# A nanobody against a FeoA-like domain

The target is a ferrous iron transporter FeoA-like domain-containing protein from Bacillota, possibly a single domain of it. The site is a stretch of strands, with a loop and helices alongside.

Target sequence: MKLTDTNSGTQYLVEEIQLELATKRRLESLGMTEGSKIYVMRKKRNGAVIIKIRGTRFALGREIVSGIQVRERTEKRDLT

Starting nanobody: EVQLVESGGGVVQPGRSLRLSCAASGFTFSSYFMHWVRQAPGKGLEWIGNIFTGGSTEYNPSLKSLVTISRDDSTNTLYLQMNSLRAEDTAIYYCARSQIKSIDNPLSGLDSWGKGTLVTVSS

The two are predicted to dock like this:
């Protein structure tokens, strides 16, 4: 699912970053790589998203959010 | 080409108000977070605040009562309203943009800057 479609107050795992290389590298330098845990703190009505990675908070613009694929993080799902 | 051009600076008396403008071109203004940053003579950069896409704002806590940031996406213009100006508000004022904002380090991730406009507050 896209980061656009997530729910606030929930953790997700990063599956893929489909953005230009410079932007992808910037996100990776913040700790956003495949399998990374992210916490979705708040979603703004204009498509921007506030996230937390390793205790640090970031606001991502709509174009950035639309290029990030995530999956739901549950221990029961991960075991099945 | 991305351009950010600040205007509205000048000499003002203490206690007065001033509004700065930042004209943007060369990019989709409505898709970017926009920021104001200032630098007093001989000092480091001080983040004033930003306005998110959609119009919500965040401010440096030390300045929150004195400043208001607004944007007009129809004219690609960012504004900074400053009230009750003091001598310590003398600085070069810059506008900047970002798509990724570090909330805990607001100067991180600013990817384009204007040349600045000088504000001098003197009695």
């Amino acid at each position: 699912m896209k980061l656009t479609d997530t729910n606030s107050g929930t953790q997700y795992l990063v599956e893929e970053i489909q953005l230009e290389l410079a932007t992808k590298r910037r996100l990776e330098s913040l700790g956003m790589t495949e399998g990374s845990k992210i916490y979705v703190m708040r979603k703004k009505r204009n498509g921007a998203v506030i996230i937390k990675i390793r205790g640090t908070r970031f606001a991502l613009g709509r174009e950035i959010v639309s290029g990030i694929q995530v999956r739901e993080r549950t221990e029961k799902r991960d075991l099945t | 080409e991305v351009q950010l051009v600040e205007s509205g600076g000048g000499v003002v008396q203490p206690g007065r108000s001033l509004r700065l403008s930042c004209a943007a071109s060369g990019f989709t203004f409505s898709s970017y977070f926009m920021h104001w940053v200032r630098q007093a003579p001989g000092k480091g950069l001080e983040w004033i605040g930003n306005i998110f896409t959609g119009g919500s704002t965040e401010y440096n806590p030390s300045l929150k009562s004195l400043v208001t940031i607004s944007r007009d996406d129809s004219t690609n213009t960012l504004y900074l309203q400053m009230n009750s100006l003091r001598a310590e508000d003398t600085a070069i004022y810059y506008c900047a943009r970002s798509q990724i904002k570090s909330i805990d380090n607001p100067l991180s991730g600013l990817d384009s800057w204007g040349k600045g406009t000088l504000v001098t507050v003197s009695s």

Numbering runs sequentially along each chain, and every mutation is in the binder. Structures and changes in binding are all computed, and none is measured.

At the start, the backbone of CDR3 pairs with that of target R57, A59 and G61. Binder I100 sits against target L27, L60 and I64, and binder D104 forms a salt bridge with target R57. From CDR1, F33 covers target A48, A59, L60 and G61, while CDR2 meets target K44 and N46. Each mutant is compared with the incumbent, the best design so far.

## CDR2 and CDR3 around the strands

With G to N at position 54 and G to A at position 109, predicted affinity falls far below the starting design's. The glycines only graze target N46 and R26, respectively, and the mutant cannot be placed reliably. Either loop may need glycine's backbone freedom or small size, but the contacts do not settle it.

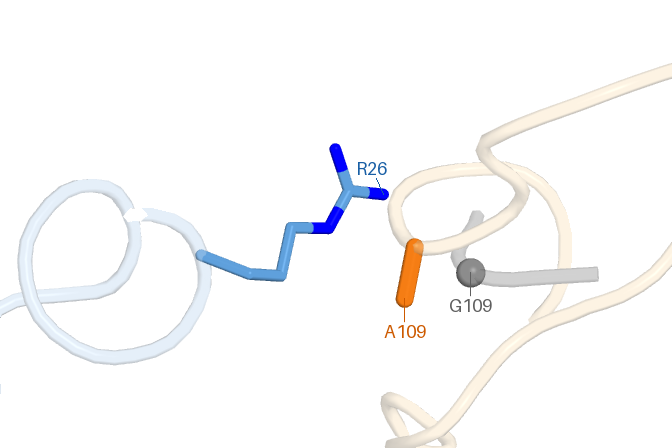
G to A at position 109 near target R26, with the old side chain gray, the new one orange and target residues blue. In every panel, a dashed line is a polar contact in that particular model; the description keeps to bonds found in a majority of the models.

Once F to W at position 52 and K to Y at position 101 are in the sequence, affinity is expected to be much higher. Where F52 rests only on target K44, the larger indole also reaches A48, I50 and A59. Y101 keeps the backbone hydrogen bond to target A59 and adds packing there, while binder S108 gains a backbone hydrogen bond to target R26. Fuller coverage of the nonpolar strand surface probably helps, though neither mutation is tested alone. Both are carried forward.

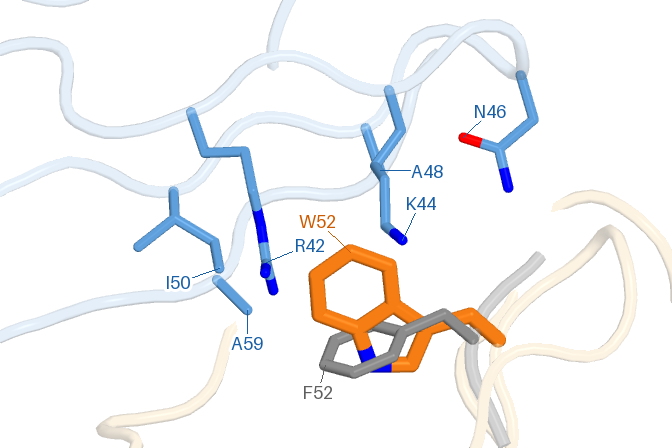
F to W at position 52, with target R42, K44, N46, A48, I50 and A59.

## CDR3 and the helical flank

For S to W at position 102 with S to L at position 108, predicted binding moves downward. W102 keeps the serine's contact with target F58 and adds L30. However, L108 gives up the hydrogen bond to target R26 without finding a lasting partner, and binder W52 leaves target A59. The added bulk apparently buys too little, and the incumbent stays.

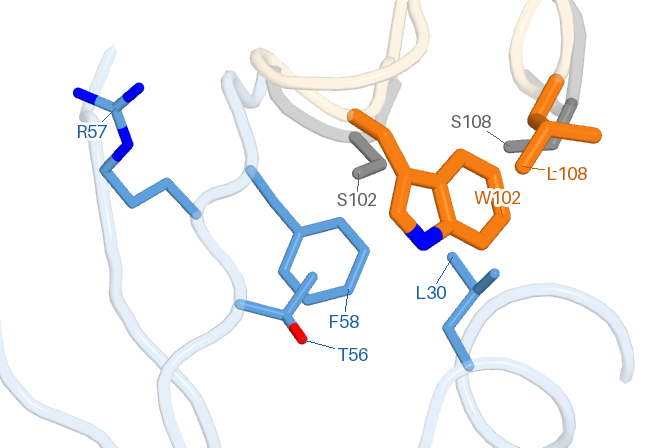
S to W at position 102 and S to L at position 108, with target L30, T56, R57 and F58.

Were the binder to take on Q to W at position 99 and Y to M at position 101, the predicted result would be a large loss of binding. Q99 and Y101 pair with the backbone of target G61 and A59, and Q99 also hydrogen-bonds to target E63. No dependable binding mode emerges for the mutant. An indole at 99 may crowd the pairing, although the methionine could share the blame.

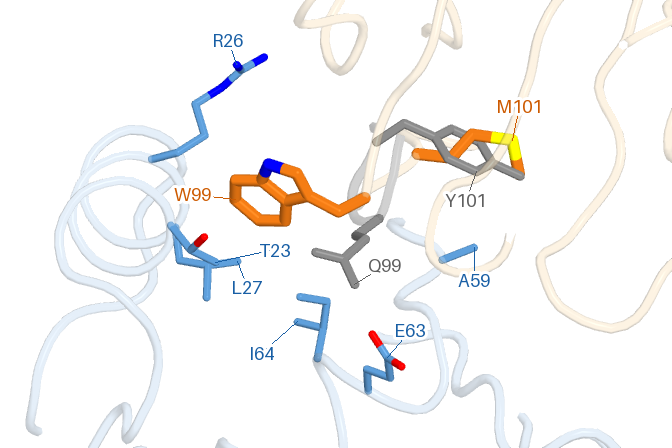
Q to W at position 99 and Y to M at position 101, with target T23, R26, L27, A59, E63 and I64.

Should G to Q at position 109 and L to W at position 110 be adopted, the target is expected to be held more weakly. Neither original residue does much at the interface. Q109 makes a backbone hydrogen bond to target R26 and leans on L30, while W110 merely brushes that arginine. Elsewhere, binder T53 and I100 gain hydrogen bonds and S108 loses its own, a mixed exchange that does not explain the decline.

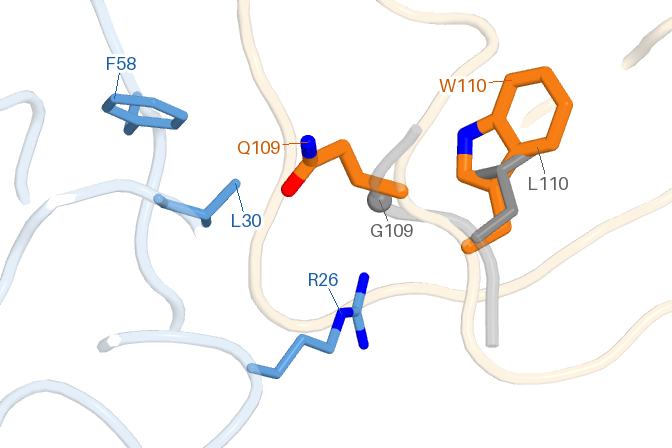
G to Q at position 109 and L to W at position 110, with target R26, L30 and F58.

## CDR1 and its neighbors at the interface

When S to N at position 31 and T to S at position 53 enter the incumbent, modelled binding improves. Residue 31 shifts its hydrogen bond and packing from target E63 to R62, plausibly because the longer amide offers the arginine an accessible oxygen. S53 only skims target N46, to which T53 makes a backbone hydrogen bond, and binder I100 gains a backbone hydrogen bond to target R26. The pair shares the credit and is kept.

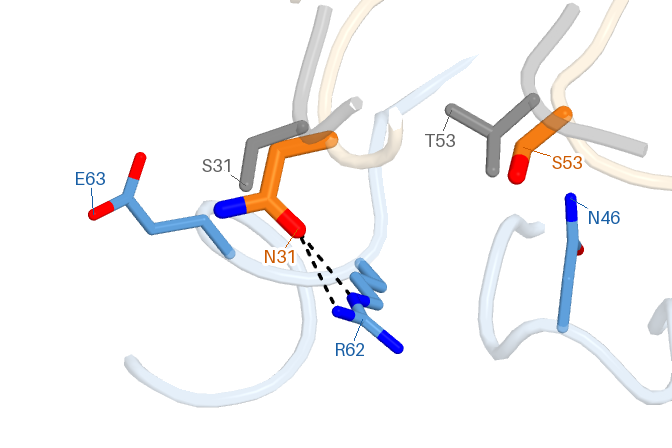
S to N at position 31 and T to S at position 53, with target N46, R62 and E63.

With F to V at position 33 and S to F at position 102, computed affinity drops steeply. Valine keeps no steady hold on the target patch of A48, A59, L60 and G61 that F33 covers. F102 contacts target L30 in place of F58, and binder N31 loses its hydrogen bond to target R62. Valine looks too short to replace the ring, though both mutations may contribute.

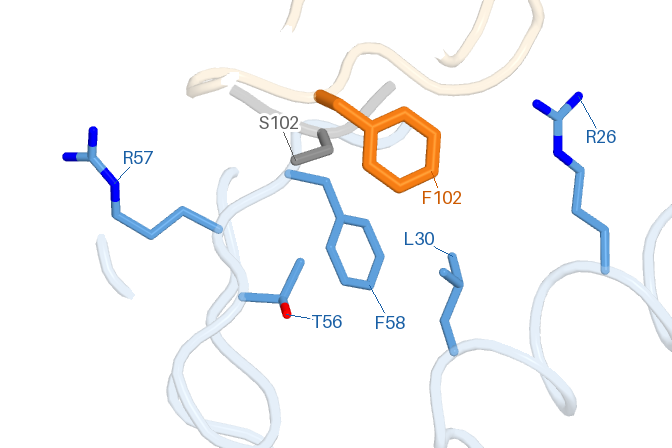
S to F at position 102, with target R26, L30, T56, R57 and F58.

## The center of the interface

Once Y to I at position 101 and S to V at position 102 are in place, predicted affinity is lower. The local contacts with target A59 and F58 survive, and V102 adds target L30. Next door, binder I100 also picks up target L30, but loses I64 and the hydrogen bond to R26. Adjacent branched side chains may nudge I100 out of its seat.

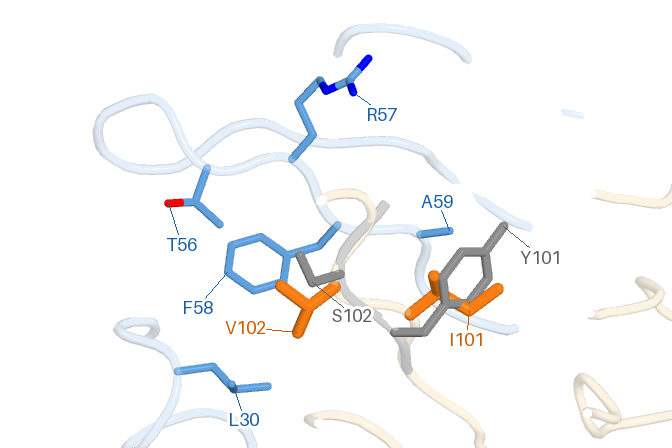
Y to I at position 101 and S to V at position 102, with target L30, T56, R57, F58 and A59.

For N to D at position 31 with I to L at position 100, the direction of predicted binding is downward. D31 turns the hydrogen bond with target R62 into a salt bridge. L100 still lies against target R26, L27 and L60, but loses I64 and the backbone hydrogen bond to R26. Isoleucine's branching may fit this hydrophobic patch better, and a salt bridge need not repay the cost of desolvating its charges.

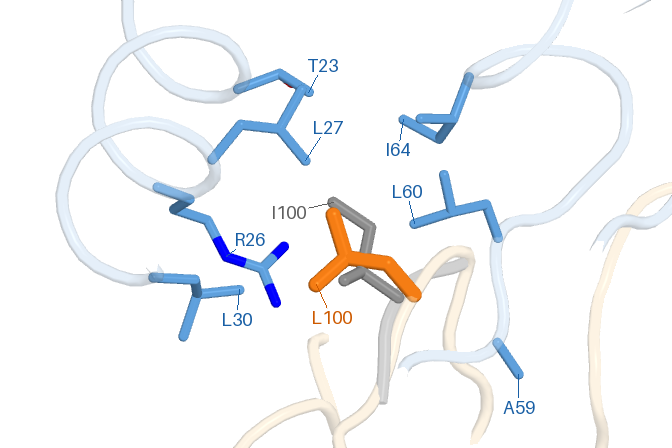
I to L at position 100, with target T23, R26, L27, L30, A59, L60 and I64.

Were the binder to take on I to L at position 103, predicted binding would hardly change. Leucine retains the packing on target I50 and R57 and the backbone pairing with R57, and adds F58 and A59. Meanwhile, binder I100 lets go of target R26. Either aliphatic shape seems to serve here, and the incumbent keeps its isoleucine.

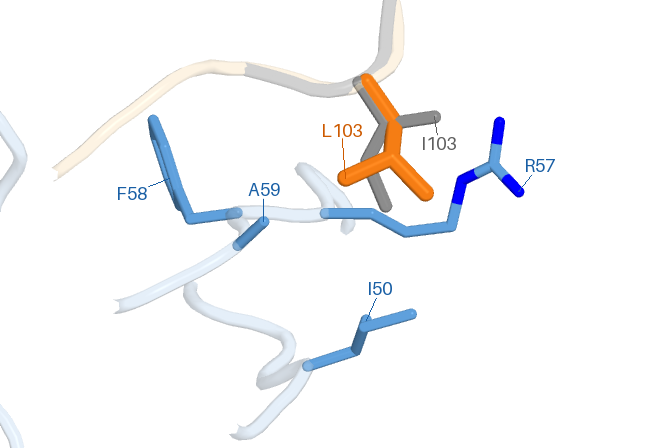
I to L at position 103, with target I50, R57, F58 and A59.

Should F to M at position 33 be adopted, the modelled hold on the target becomes far weaker. Methionine only grazes target A59 and G61, where the ring lies across A48, A59, L60 and G61. Binder N31, W52 and I100 lose contacts too, as they do in the valine mutant. This single mutation suggests that hydrophobicity is not enough, and that a flat, rigid ring helps seat the surrounding loops.

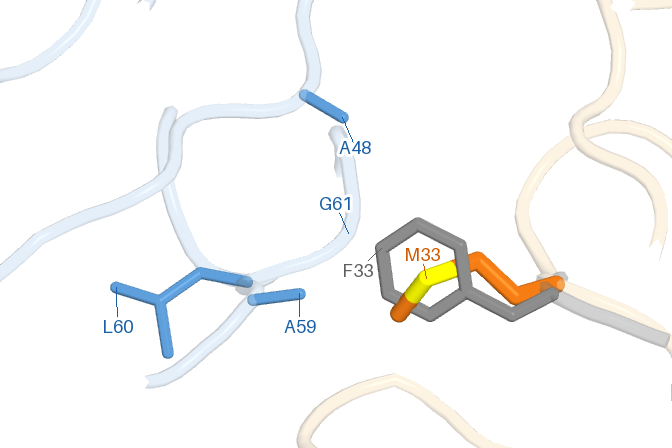
F to M at position 33, with target A48, A59, L60 and G61.

When Y to R at position 101 and S to F at position 102 are introduced, predicted binding weakens. R101 preserves the tyrosine's contacts with target A59, and F102 extends from target F58 to R26 and L30. Binder W52 trades target I50 and A59 for R45 and N46. The contacts give no clear cause, though added positive charge may sit poorly on this arginine-rich site.

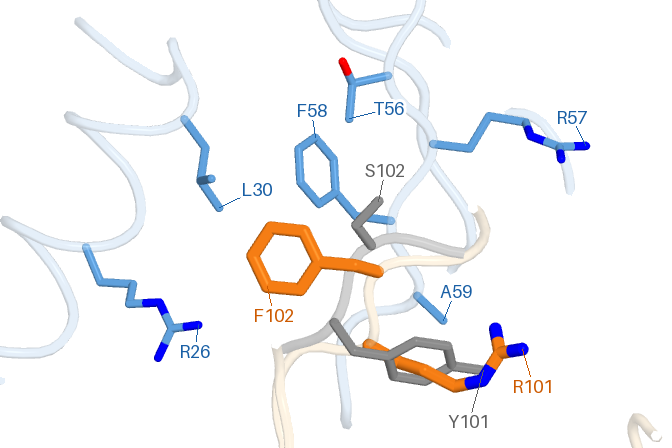
Y to R at position 101 and S to F at position 102, with target R26, L30, T56, R57, F58 and A59.

## The CDR2 rim

With S to R at position 56, computed affinity roughly matches the incumbent's. The serine's hydrogen bond to target K44 gives way to a positive charge near target R42 and K44. That looks unfavorable, but solvent may screen a flexible side chain here. Binder I100 again loses its hydrogen bond to target R26, so that bond appears dispensable. The serine stays.

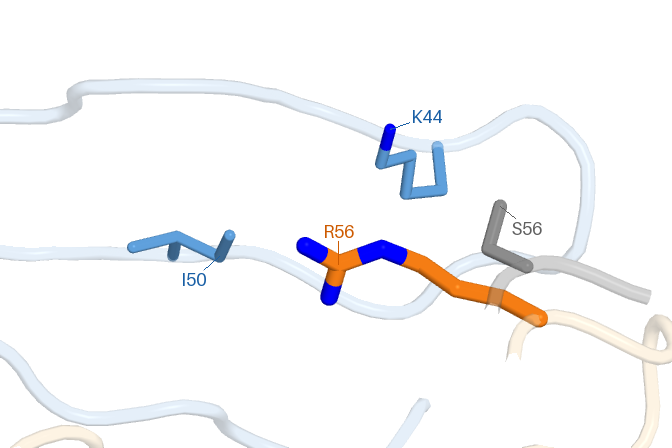
S to R at position 56, with target K44 and I50.

Once G to V at position 54 is in the sequence, expected affinity is essentially unchanged. Valine turns a glancing contact with target N46 into packing, to no evident benefit, and is not kept. Glycine is therefore not required here, which points to asparagine in particular, or to alanine at 109, for the earlier loss.

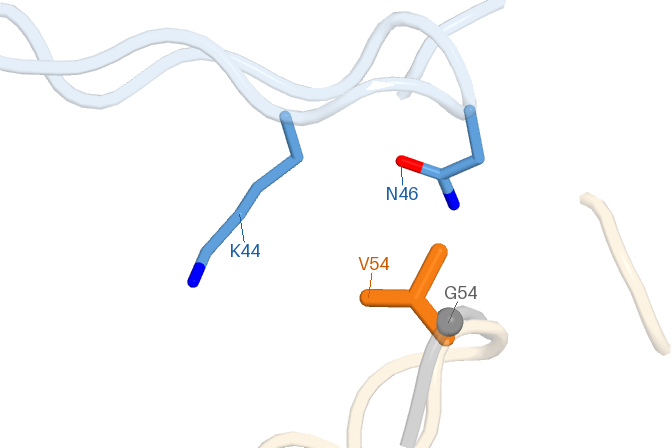
G to V at position 54, with target K44 and N46.

## The surface around target G61 and I64

For F to Y at position 33 with I to E at position 100, predicted binding goes sharply downward. The nanobody docks differently: Y33 leaves the patch around target G61 for T56, and E100 lies on target R57 and F58, away from L27, L60 and I64. Burying a carboxylate among those aliphatic side chains is probably costly, and the tyrosine hydroxyl may also lack room.

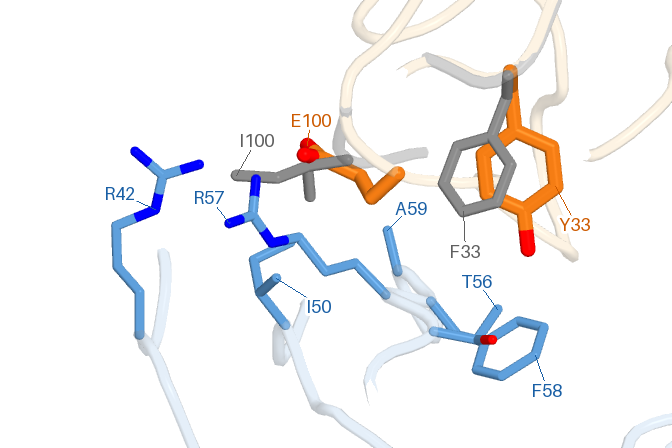
F to Y at position 33 and I to E at position 100, with the old binder laid onto the new pose beside target R42, I50, T56, R57, F58 and A59.

Were the binder to take on Q to D at position 99, the predicted result would be an improvement in binding. Aspartate keeps the backbone pairing with target G61 and the packing on I64, and exchanges a hydrogen bond to E63 for a salt bridge with R26. That charge pairing is the likely gain. Elsewhere, binder S30 gains a backbone hydrogen bond to target R62, and binder W52 shifts from target I50 and A59 to R45 and N46. The mutation is kept.

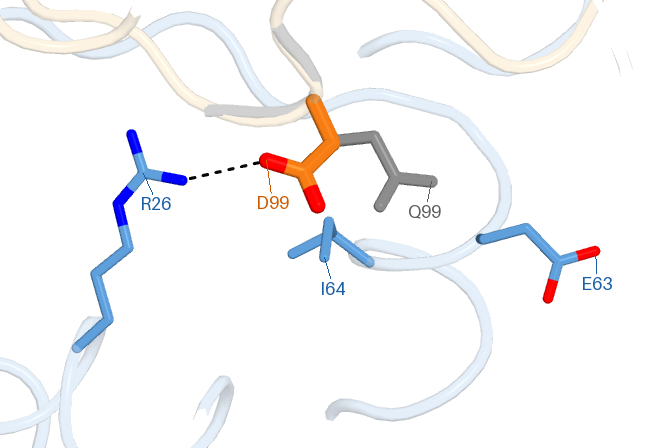
Q to D at position 99, with target R26, E63 and I64.

## The interface as a whole

The best design carries S to N at position 31, F to W at position 52, T to S at position 53, Q to D at position 99 and K to Y at position 101. It is predicted to bind far better than the start, and its interface is modelled with confidence.

Final sequence: EVQLVESGGGVVQPGRSLRLSCAASGFTFSNYFMHWVRQAPGKGLEWIGNIWSGGSTEYNPSLKSLVTISRDDSTNTLYLQMNSLRAEDTAIYYCARSDIYSIDNPLSGLDSWGKGTLVTVSS

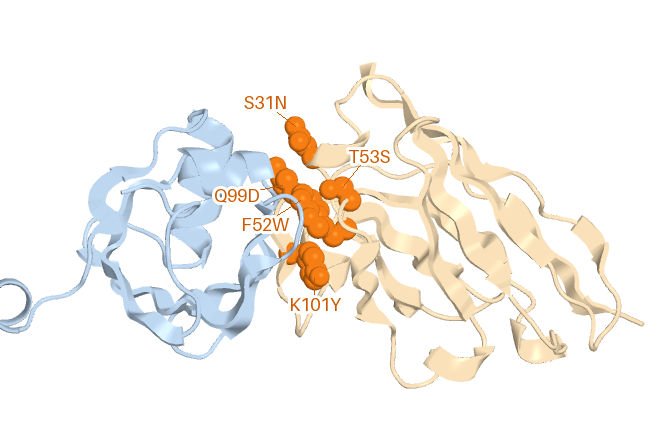
The final complex, with the target pale blue, the binder pale orange and side chains that differ from the start as orange spheres.

The predictions favor a binder whose residues 99, 101 and 103 pair with the backbone of target G61, A59 and R57. Around that pairing, they favor phenylalanine at 33 over target A48 and A59 to G61, isoleucine at 100 against target L27, L60 and I64, and isoleucine or leucine at 103 on target I50. The aromatics W52 and Y101 are favored as a pair.

The target's arginines take polar or acidic partners: R26 meets binder D99, R62 meets binder S30 and N31 (favored together with S53), and R57 meets binder D104, which is never varied. Binder positions 54 and 56 tolerate the single mutations tried, without gain.

The predictions argue against losing the ring at 33 and, less cleanly, against charge at 100 or bulk at 99 and 108 to 110. Serine remains the safer choice at 102: every larger residue tried there reaches target L30, yet each of those double mutants is predicted to bind more weakly, so extra contact alone is a poor guide on this surface.